The surface covered by this nanobody lay mostly on helices of a bacterial type II toxin-antitoxin system toxin of the RelE/ParE family. It mixed aromatic side chains with acidic and basic ones, and extended onto a strand near the toxin's N-terminus.

Target sequence: MIRKIISYKENFVSFYRKQNEKIQEKIEYAFDLVRYEKQVPKKFFKYLENTNGIYEIRVITTFKSIRILCFFDKGQLVVLTNCFIKKTQKTPKKEIKLAEKLKKEYLTEKYGGK

Starting nanobody sequence: EVQLVESGGGVVQPGRSLRLSCAASGFTFSMRALHWVRQAPGKGLEWIGNITPGGSLDYNPSLKSLVTISRDDSTNTLYLQMNSLRAEDTAIYYCARIGVFLNYFAYWGKGTLVTVSS

Predicted structure:
């Protein structure tokens, strides 16, 4: 295992539990690629340009295009934030802003506050 | 619902080879990475290695020369080939899978005992 995946708060978990089994399987497949592959194909895992370290796990299904936003913490730890169903070519700025806010909250909780 | 069942253990003489099997059900086998782990008597868990859906392999460096992991997606079966067995290879051998939200093994078989004895 090259990377570990955790979920920050309930954003991803709540979304995941609402998906049917076929979509859940495809999410799990994408997570295993992120966990185990040295080079993850960009169709599954991509850095979002002009963001504060936000990456996107991409899940392609027959009916939905799912995006799961995340960032790296120390030790190749992938921290999941928010996720959404993609309706346009570009990731919505509001989703990126939310992911950056959640990243800041996470890092403050873990490393901030003496 | 997820089930992993190991088999192929038994008593074997030092220097011999043994192939273990793990039958999987309750999930789409071809889409998940799978692991072999062992526990010798009175010892902690020792990771052996994993195989990804794409067939990429990773091994514990101390065991790499002694073991080979393979998978058969048509029969939902994971294999561990062990060669040149030694007394220190006596252990319960498990196949395992990571849970969706967890970075530890959430699903384990009951294990299969391998005893290497003269």
């Amino acid at each position: 295992m090259i990377r570990k995946i955790i979920s920050y708060k309930e954003n991803f978990v709540s979304f995941y539990r609402k998906q049917n089994e076929k979509i859940q399987e495809k999410i799990e497949y994408a997570f295993d690629l992120v966990r185990y592959e040295k080079q993850v194909p960009k169709k599954f895992f991509k850095y979002l340009e002009n963001t504060n370290g936000i990456y996107e796990i991409r899940v392609i299904t027959t009916f939905k295009s799912i995006r799961i936003l995340c960032f790296f913490d120390k030790g190749q730890l992938v921290v999941l934030t928010n996720c959404f169903i993609k309706k346009t070519q570009k990731t919505p700025k509001k989703e990126i802003k939310l992911a950056e806010k959640l990243k800041k909250e996470y890092l403050t909780e873990k490393y901030g506050g003496k | 619902e997820v089930q992993l069942v190991e088999s192929g253990g038994g008593v074997v003489q030092p220097g011999r080879s043994l192939r273990l099997s793990c039958a999987a059900s309750g999930f789409t086998f071809s889409m998940r990475a799978l692991h072999w782990v062992r526990q010798a008597p009175g010892k902690g868990l020792e990771w052996i290695g994993n195989i990804t859906p794409g067939g990429s392999l990773d091994y514990n460096p101390s065991l790499k020369s002694l073991v080979t992991i393979s998978r058969d997606d048509s029969t939902n079966t994971l294999y561990l080939q062990m060669n040149s067995l030694r007394a220190e290879d006596t252990a319960i051998y498990y196949c395992a899978r990571i849970g969706v939200f967890l970075n530890y093994f959430a699903y384990w078989g009951k294990g299969t005992l391998v005893t290497v004895s003269s």

Residues are numbered sequentially along each chain, not by an antibody scheme, and all changes were made in the binder. Every structure and binding outcome described here came from computation, and none was measured.

## Trial 1: positions 35 and 98

The first trial changed histidine 35 to phenylalanine in CDR1 and isoleucine 98 to tyrosine in CDR3. His35 had rested against the target's Tyr36 and hydrogen-bonded to it, while Ile98 had touched the target's Met1.

Predicted binding was far weaker than for the starting design, which was retained. The variant could not be placed reliably on the target, so a lost hydrogen bond or crowding by the tyrosine remained only possible causes.

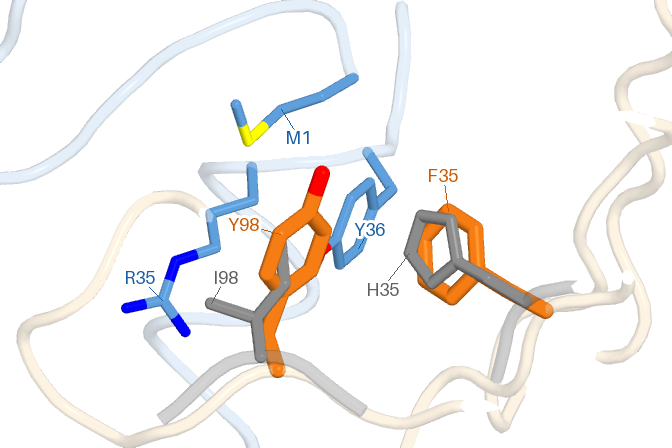
Histidine 35 to phenylalanine and isoleucine 98 to tyrosine, with old side chains gray, new ones orange, and target Met1, Arg35 and Tyr36 blue. These views use one predicted model apiece and draw its polar contacts as dashes; the discussion ignores those that don't recur across predictions.

## Trial 2: positions 98 and 102

Two CDR3 changes came together, isoleucine 98 to valine and leucine 102 to threonine. Ile98 had contacted the target's Met1, and Leu102 had only grazed the target's Arg35.

Predicted binding grew stronger, making this the best design so far. Val98 now lay against target Arg35, while Thr102 stayed at the margin. Either the new packing or a more polar side chain at 102 could have helped.

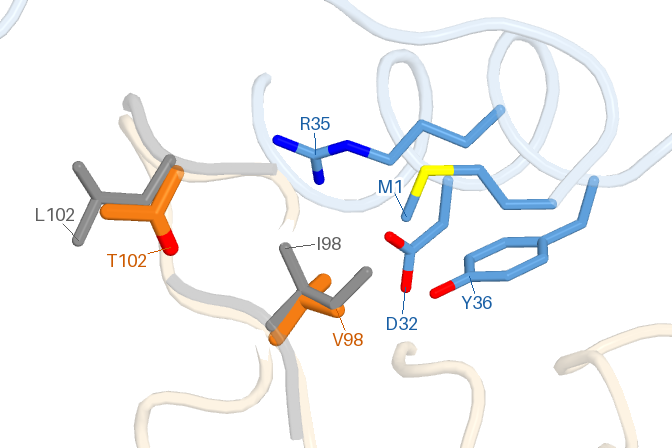
Isoleucine 98 to valine and leucine 102 to threonine, near target Met1 and Arg35.

## Trial 3: positions 98 and 102 again

The next changes were valine 98 to isoleucine and threonine 102 to serine. The valine had leaned on the target's Arg35, which the threonine scarcely reached.

Predicted binding was essentially unchanged, and Val98 and Thr102 stayed. Ile98 returned to target Met1, and Ser102 remained peripheral. Since isoleucine served about as well here, the earlier gain probably owed more to replacing Leu102 with a small polar residue.

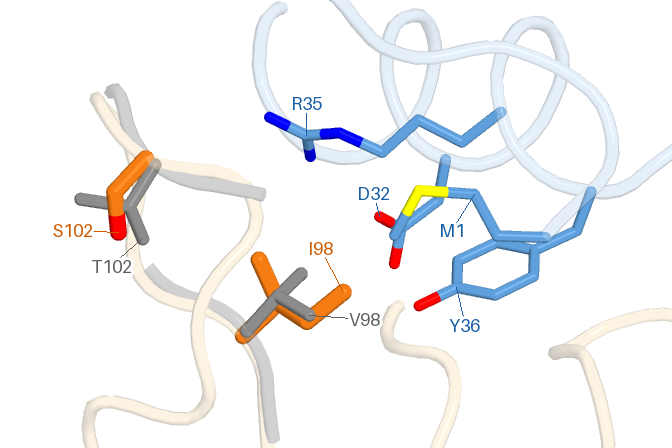
Valine 98 to isoleucine and threonine 102 to serine, near target Met1 and Arg35.

## Trial 4: position 32

This trial changed arginine 32 to tyrosine in CDR1. The arginine had formed salt bridges with Glu28 and Asp32 on a target helix, while lying near the target's similarly charged Arg35.

The result was weaker predicted binding, so Arg32 was kept. Tyr32 lay against target Glu25 and Glu28. At target Arg35, the binder's Thr102 gained a backbone hydrogen bond and its Val98 lost contact. A neutral ring apparently could not replace two salt bridges.

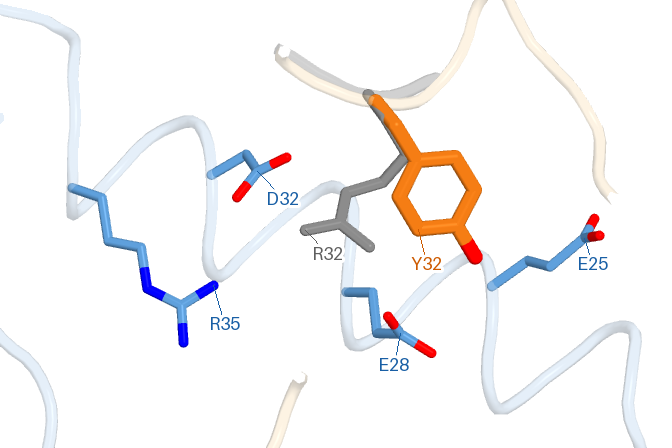
Arginine 32 to tyrosine, with target Glu25, Glu28, Asp32 and Arg35.

## Trial 5: position 32 again

The same residue, paired with the target's Glu28 and Asp32, underwent another change: arginine 32 to asparagine.

Predicted binding became much weaker, and the change was dropped. No dependable model of the complex emerged, but asparagine, being short and uncharged, was presumably unable to span the two acids.

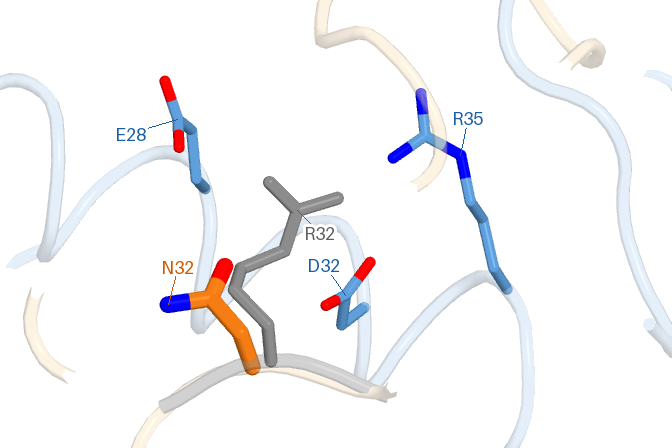
Arginine 32 to asparagine, with target Glu28, Asp32 and Arg35.

## Trial 6: positions 31 and 99

Methionine 31 to tyrosine in CDR1 was combined with glycine 99 to aspartate in CDR3. In the best design so far, Met31 had touched the target's Glu25 and Tyr29, and Gly99 had made a backbone hydrogen bond to target Arg35.

The pair gave stronger predicted binding and was carried forward. Both new residues kept those contacts, and the binder's Thr52 gained packing against target Glu37. A broad ring may have covered the helix better, or an acid may have suited the nearby arginine, but neither change was tested alone.

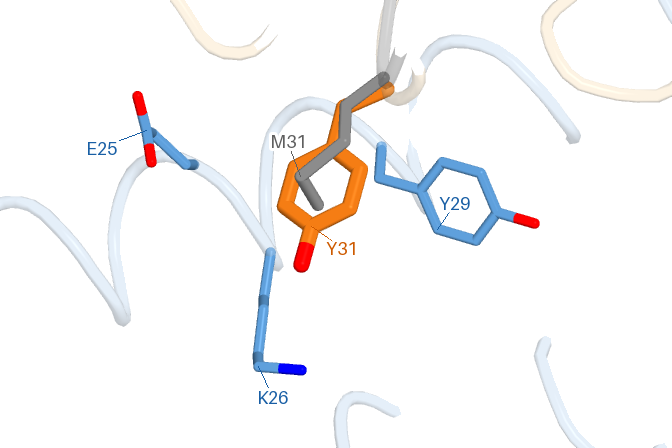
Methionine 31 to tyrosine, beside target Glu25, Lys26 and Tyr29.

## Trial 7: positions 56 and 101

Here the changes were serine 56 to aspartate in CDR2 and phenylalanine 101 to leucine in CDR3. Ser56 had hydrogen-bonded to the target's Glu37, and Phe101 had nestled against the target's Phe12, Val13 and Tyr16.

With predicted binding far weaker, neither was adopted. The bound arrangement was too uncertain to interpret. Aspartate might have repelled the glutamate, and leucine might have covered the hydrophobic patch less fully.

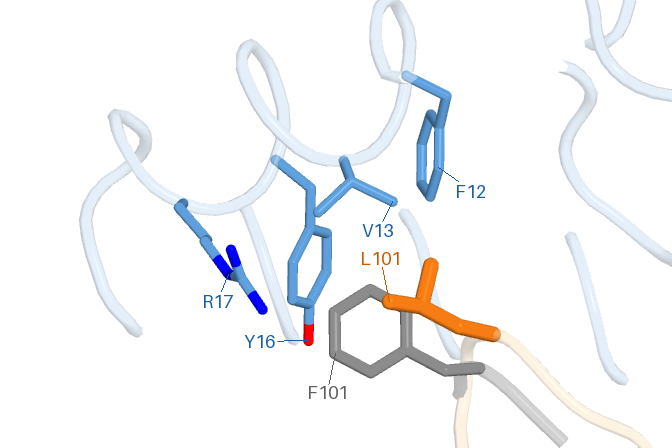
Phenylalanine 101 to leucine, with target Phe12, Val13 and Tyr16.

## Trial 8: positions 30 and 32

Within CDR1, serine 30 to glycine accompanied arginine 32 to tyrosine. Ser30 had merely brushed target Tyr29, whereas Arg32 had bridged target Glu28 and Asp32.

Predicted binding was much weaker than for the best design so far. Gly30 remained marginal, and Tyr32 touched target Glu28. The binder's Arg97 formed a salt bridge with that glutamate, while its Val98 left target Arg35. Losing Arg32 probably mattered, though a more flexible loop could have added to the cost.

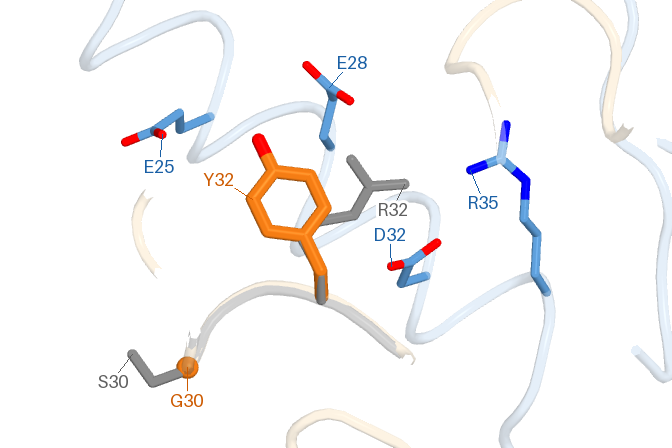
Serine 30 to glycine and arginine 32 to tyrosine, with target Glu28 and Asp32.

## Trial 9: positions 98 and 100

CDR3 received valine 98 to tyrosine and valine 100 to threonine. Val98 had touched target Arg35. Val100 had sat among the target's Phe12, Tyr16, Glu28 and Phe31, with a backbone hydrogen bond to Arg35.

Weaker predicted binding left both valines in place. Tyr98 reached target Met1. Thr100 hydrogen-bonded to target Glu28 but lost Phe12, Tyr16 and the bond to Arg35. The binder's Asp99 also lost its bond to that arginine, and its Asn103 left Met1. One new polar contact seemingly did not repay these losses.

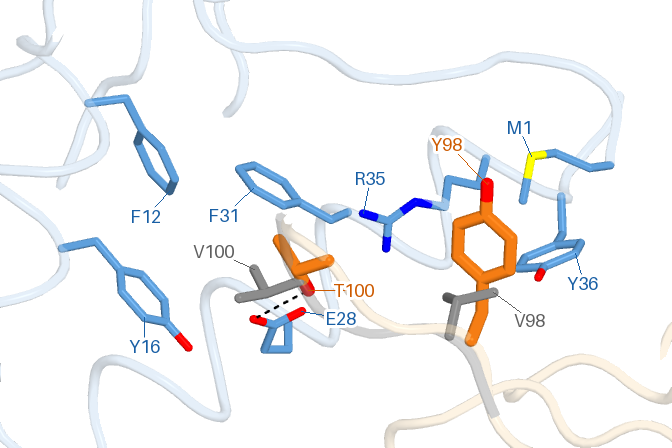
Valine 98 to tyrosine and valine 100 to threonine, with target Met1, Phe12, Tyr16, Glu28 and Phe31.

## Trial 10: positions 32 and 56

Arginine 32 to tyrosine was now paired with serine 56 to asparagine. The arginine had engaged target Glu28 and Asp32, and the serine had hydrogen-bonded to target Glu37.

This variant was set aside with far weaker predicted binding. Asn56 preserved the hydrogen bond, and Tyr32 touched target Glu25 and Glu28. Binder Arg97 again paired with Glu28, but binder Thr52 and Val98 lost their packing on target Glu37 and Arg35, respectively. The missing Arg32 salt bridges were again a likely cause.

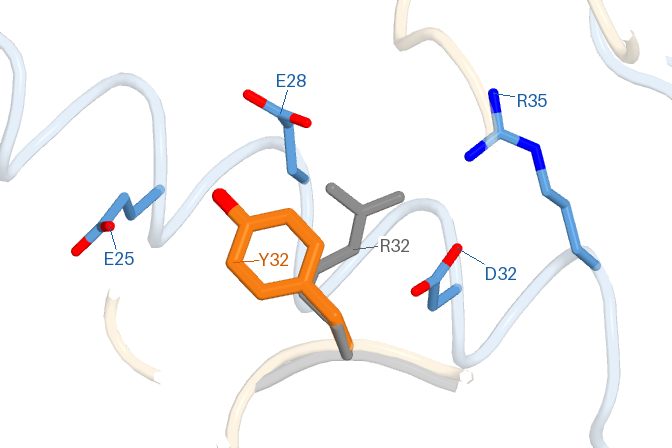
Arginine 32 to tyrosine, near target Glu25, Glu28 and Asp32.

## Trial 11: positions 27 and 32

This trial changed phenylalanine 27 to methionine and arginine 32 to glutamate, both in CDR1. Phe27 had hardly contacted target Glu25, while Arg32 had paired with target Glu28 and Asp32.

Predicted binding weakened sharply, and both changes were discarded. There was no trustworthy bound structure, but a negative charge facing two acids would be expected to repel them.

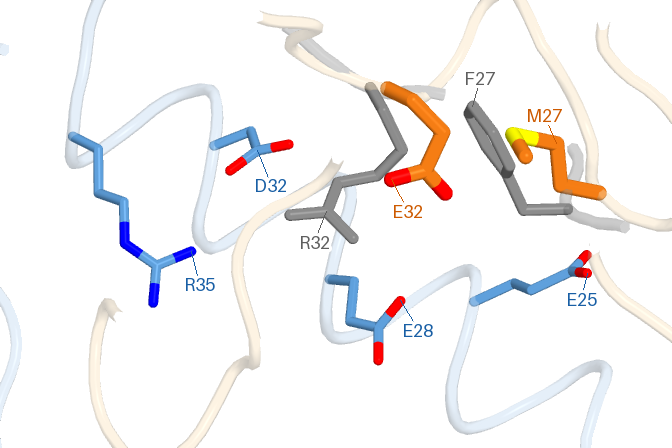
Phenylalanine 27 to methionine and arginine 32 to glutamate, with target Glu25, Glu28 and Asp32.

## Trial 12: positions 31 and 100

Tyrosine 31 to arginine came with valine 100 to isoleucine. Tyr31 had covered target Glu25 and Tyr29, and Val100 had fitted among target Phe12, Tyr16, Glu28 and Phe31.

The best design so far stood, because predicted binding was far weaker. The new contacts could not be assigned with confidence. Isoleucine may have been too large for the site, or arginine a poor substitute for the ring.

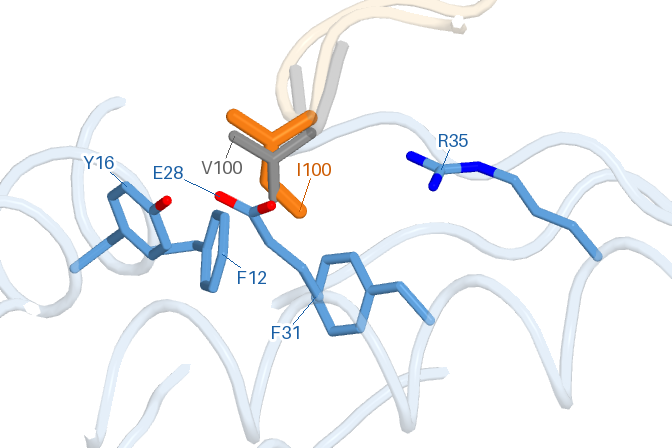
Valine 100 to isoleucine, among target Phe12, Tyr16, Glu28 and Phe31.

## Trial 13: position 54

A single change, glycine 54 to leucine, was made in CDR2. The glycine had made only glancing contact with the target's Glu37.

Predicted binding was far stronger, and this became the best design so far. Leu54 settled against target Leu33, Glu37 and Pro41, and the binder's neighboring Pro53 also gained contact with Leu33. The added side chain probably buried hydrophobic surface that glycine had left open where the target helix gave way to a loop.

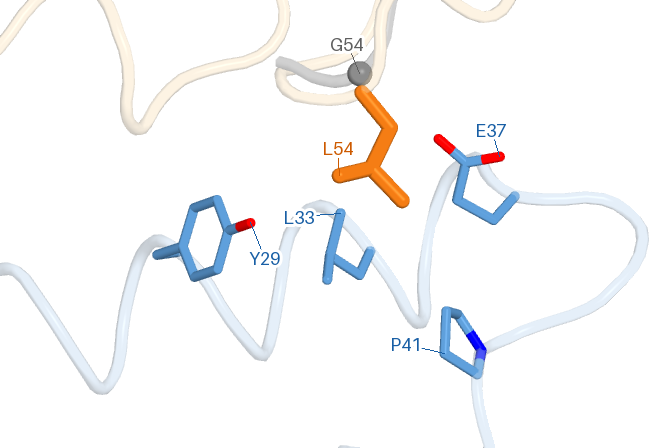
Glycine 54 to leucine, with target Leu33, Glu37 and Pro41.

## Trial 14: positions 52 and 103

Threonine 52 to methionine in CDR2 was joined by asparagine 103 to isoleucine in CDR3. Thr52 had touched target Tyr36 and Glu37, hydrogen-bonding to the latter. Asn103 had touched target Met1 and Lys4 and hydrogen-bonded to the backbone of target Ile5.

Much weaker predicted binding ruled the pair out. Met52 retained only Tyr36, and Ile103 only Lys4. Binder Ala33, Pro53 and Leu54 also lost some packing. Neither nonpolar replacement kept its predecessor's hydrogen bond, which plausibly explained the decline.

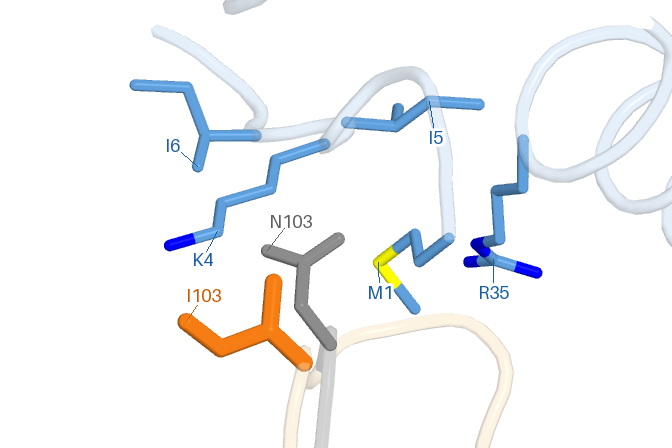
Asparagine 103 to isoleucine, beside target Met1, Lys4 and Ile5.

## Trial 15: positions 31 and 56

The changes were tyrosine 31 to aspartate and serine 56 to asparagine. Tyr31 by now lay across target Glu25, Lys26 and Tyr29, hydrogen-bonding to the lysine, and Ser56 bonded to target Glu37.

Predicted binding came out weaker, so neither was kept. Asn56 maintained its bond, but Asp31 touched only Tyr29. Binder Arg32 and Ala33 lost some packing, although binder Pro53 gained contact with target Asp32. A short acid probably covered this acid-rich helix less well than tyrosine.

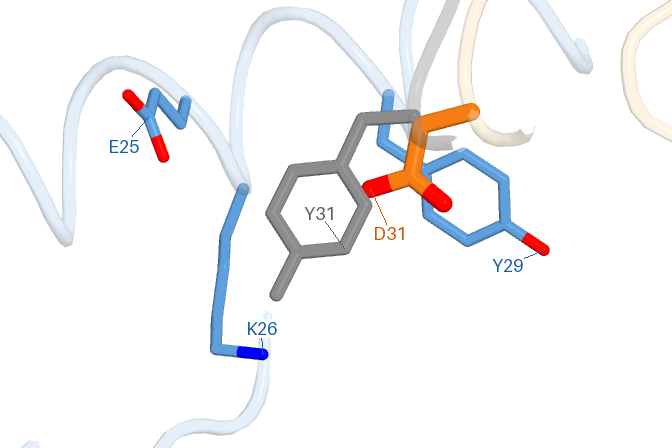
Tyrosine 31 to aspartate, beside target Glu25, Lys26 and Tyr29.

## Trial 16: positions 27 and 32 again

Phenylalanine 27 to arginine was combined with arginine 32 to glutamate. Phe27 had skimmed target Glu25, and Arg32 had held its salt bridges to target Glu28 and Asp32.

Predicted binding was far weaker, and the variant was not retained. Arg27 touched target Glu25 and, like binder Arg97, paired with target Glu28, but Glu32 scarcely reached target Asp32. Binder Tyr31 lost Glu25, and binder Asp99 lost its bond to target Arg35. Positive charge elsewhere apparently could not offset the reversal at 32.

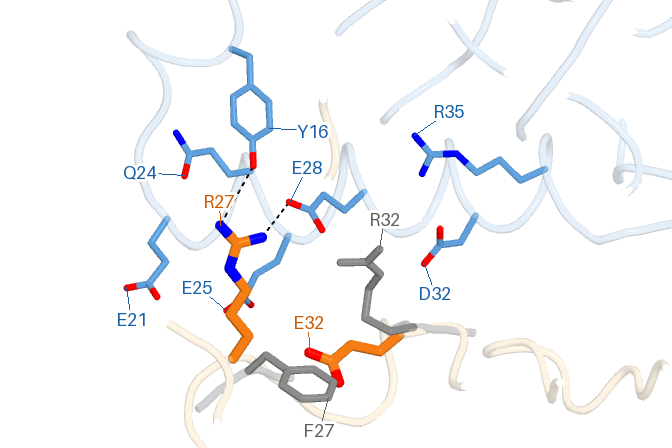
Phenylalanine 27 to arginine and arginine 32 to glutamate, with target Glu25, Glu28 and Asp32.

## What the predictions favored

The best design overall came from trial 13, with far stronger predicted binding than the start. It differed from the start by Tyr31, Leu54, Val98, Asp99 and Thr102, and its interface was modelled with confidence.

Final sequence: EVQLVESGGGVVQPGRSLRLSCAASGFTFSYRALHWVRQAPGKGLEWIGNITPLGSLDYNPSLKSLVTISRDDSTNTLYLQMNSLRAEDTAIYYCARVDVFTNYFAYWGKGTLVTVSS

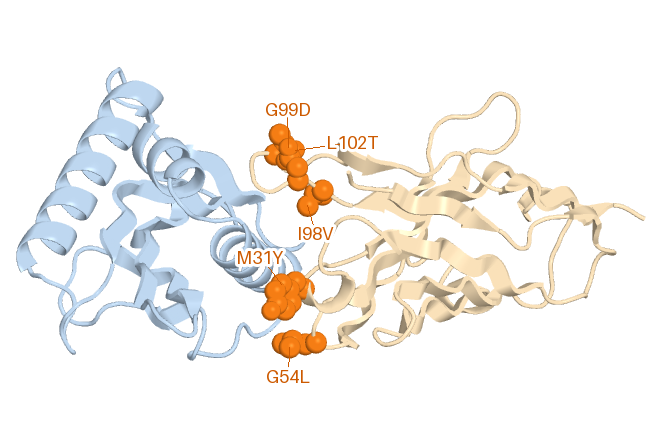
The final complex, with the target pale blue, the binder pale orange and the changed side chains as orange spheres.

The clearest preferences were for arginine at binder position 32, bridging target Glu28 and Asp32, and leucine at 54, covering target Leu33 and Pro41. Both were supported by single changes.

Paired changes gave less certain guidance. They favored tyrosine at 31 along the target helix, together with aspartate at 99, and valine at 100 and phenylalanine at 101 against the aromatic patch around target Phe12 and Tyr16. They also favored keeping the binder's hydrogen-bonding His35, Thr52, Ser56 and Asn103, with valine or isoleucine at 98 and a small polar residue at 102.

Above all, the predictions argued against neutral or acidic replacements at binder position 32. More tentatively, they discouraged acids at 31 and 56, tyrosine at 98, a larger or more polar residue at 100, and nonpolar substitutes for side chains that hydrogen-bonded to the target.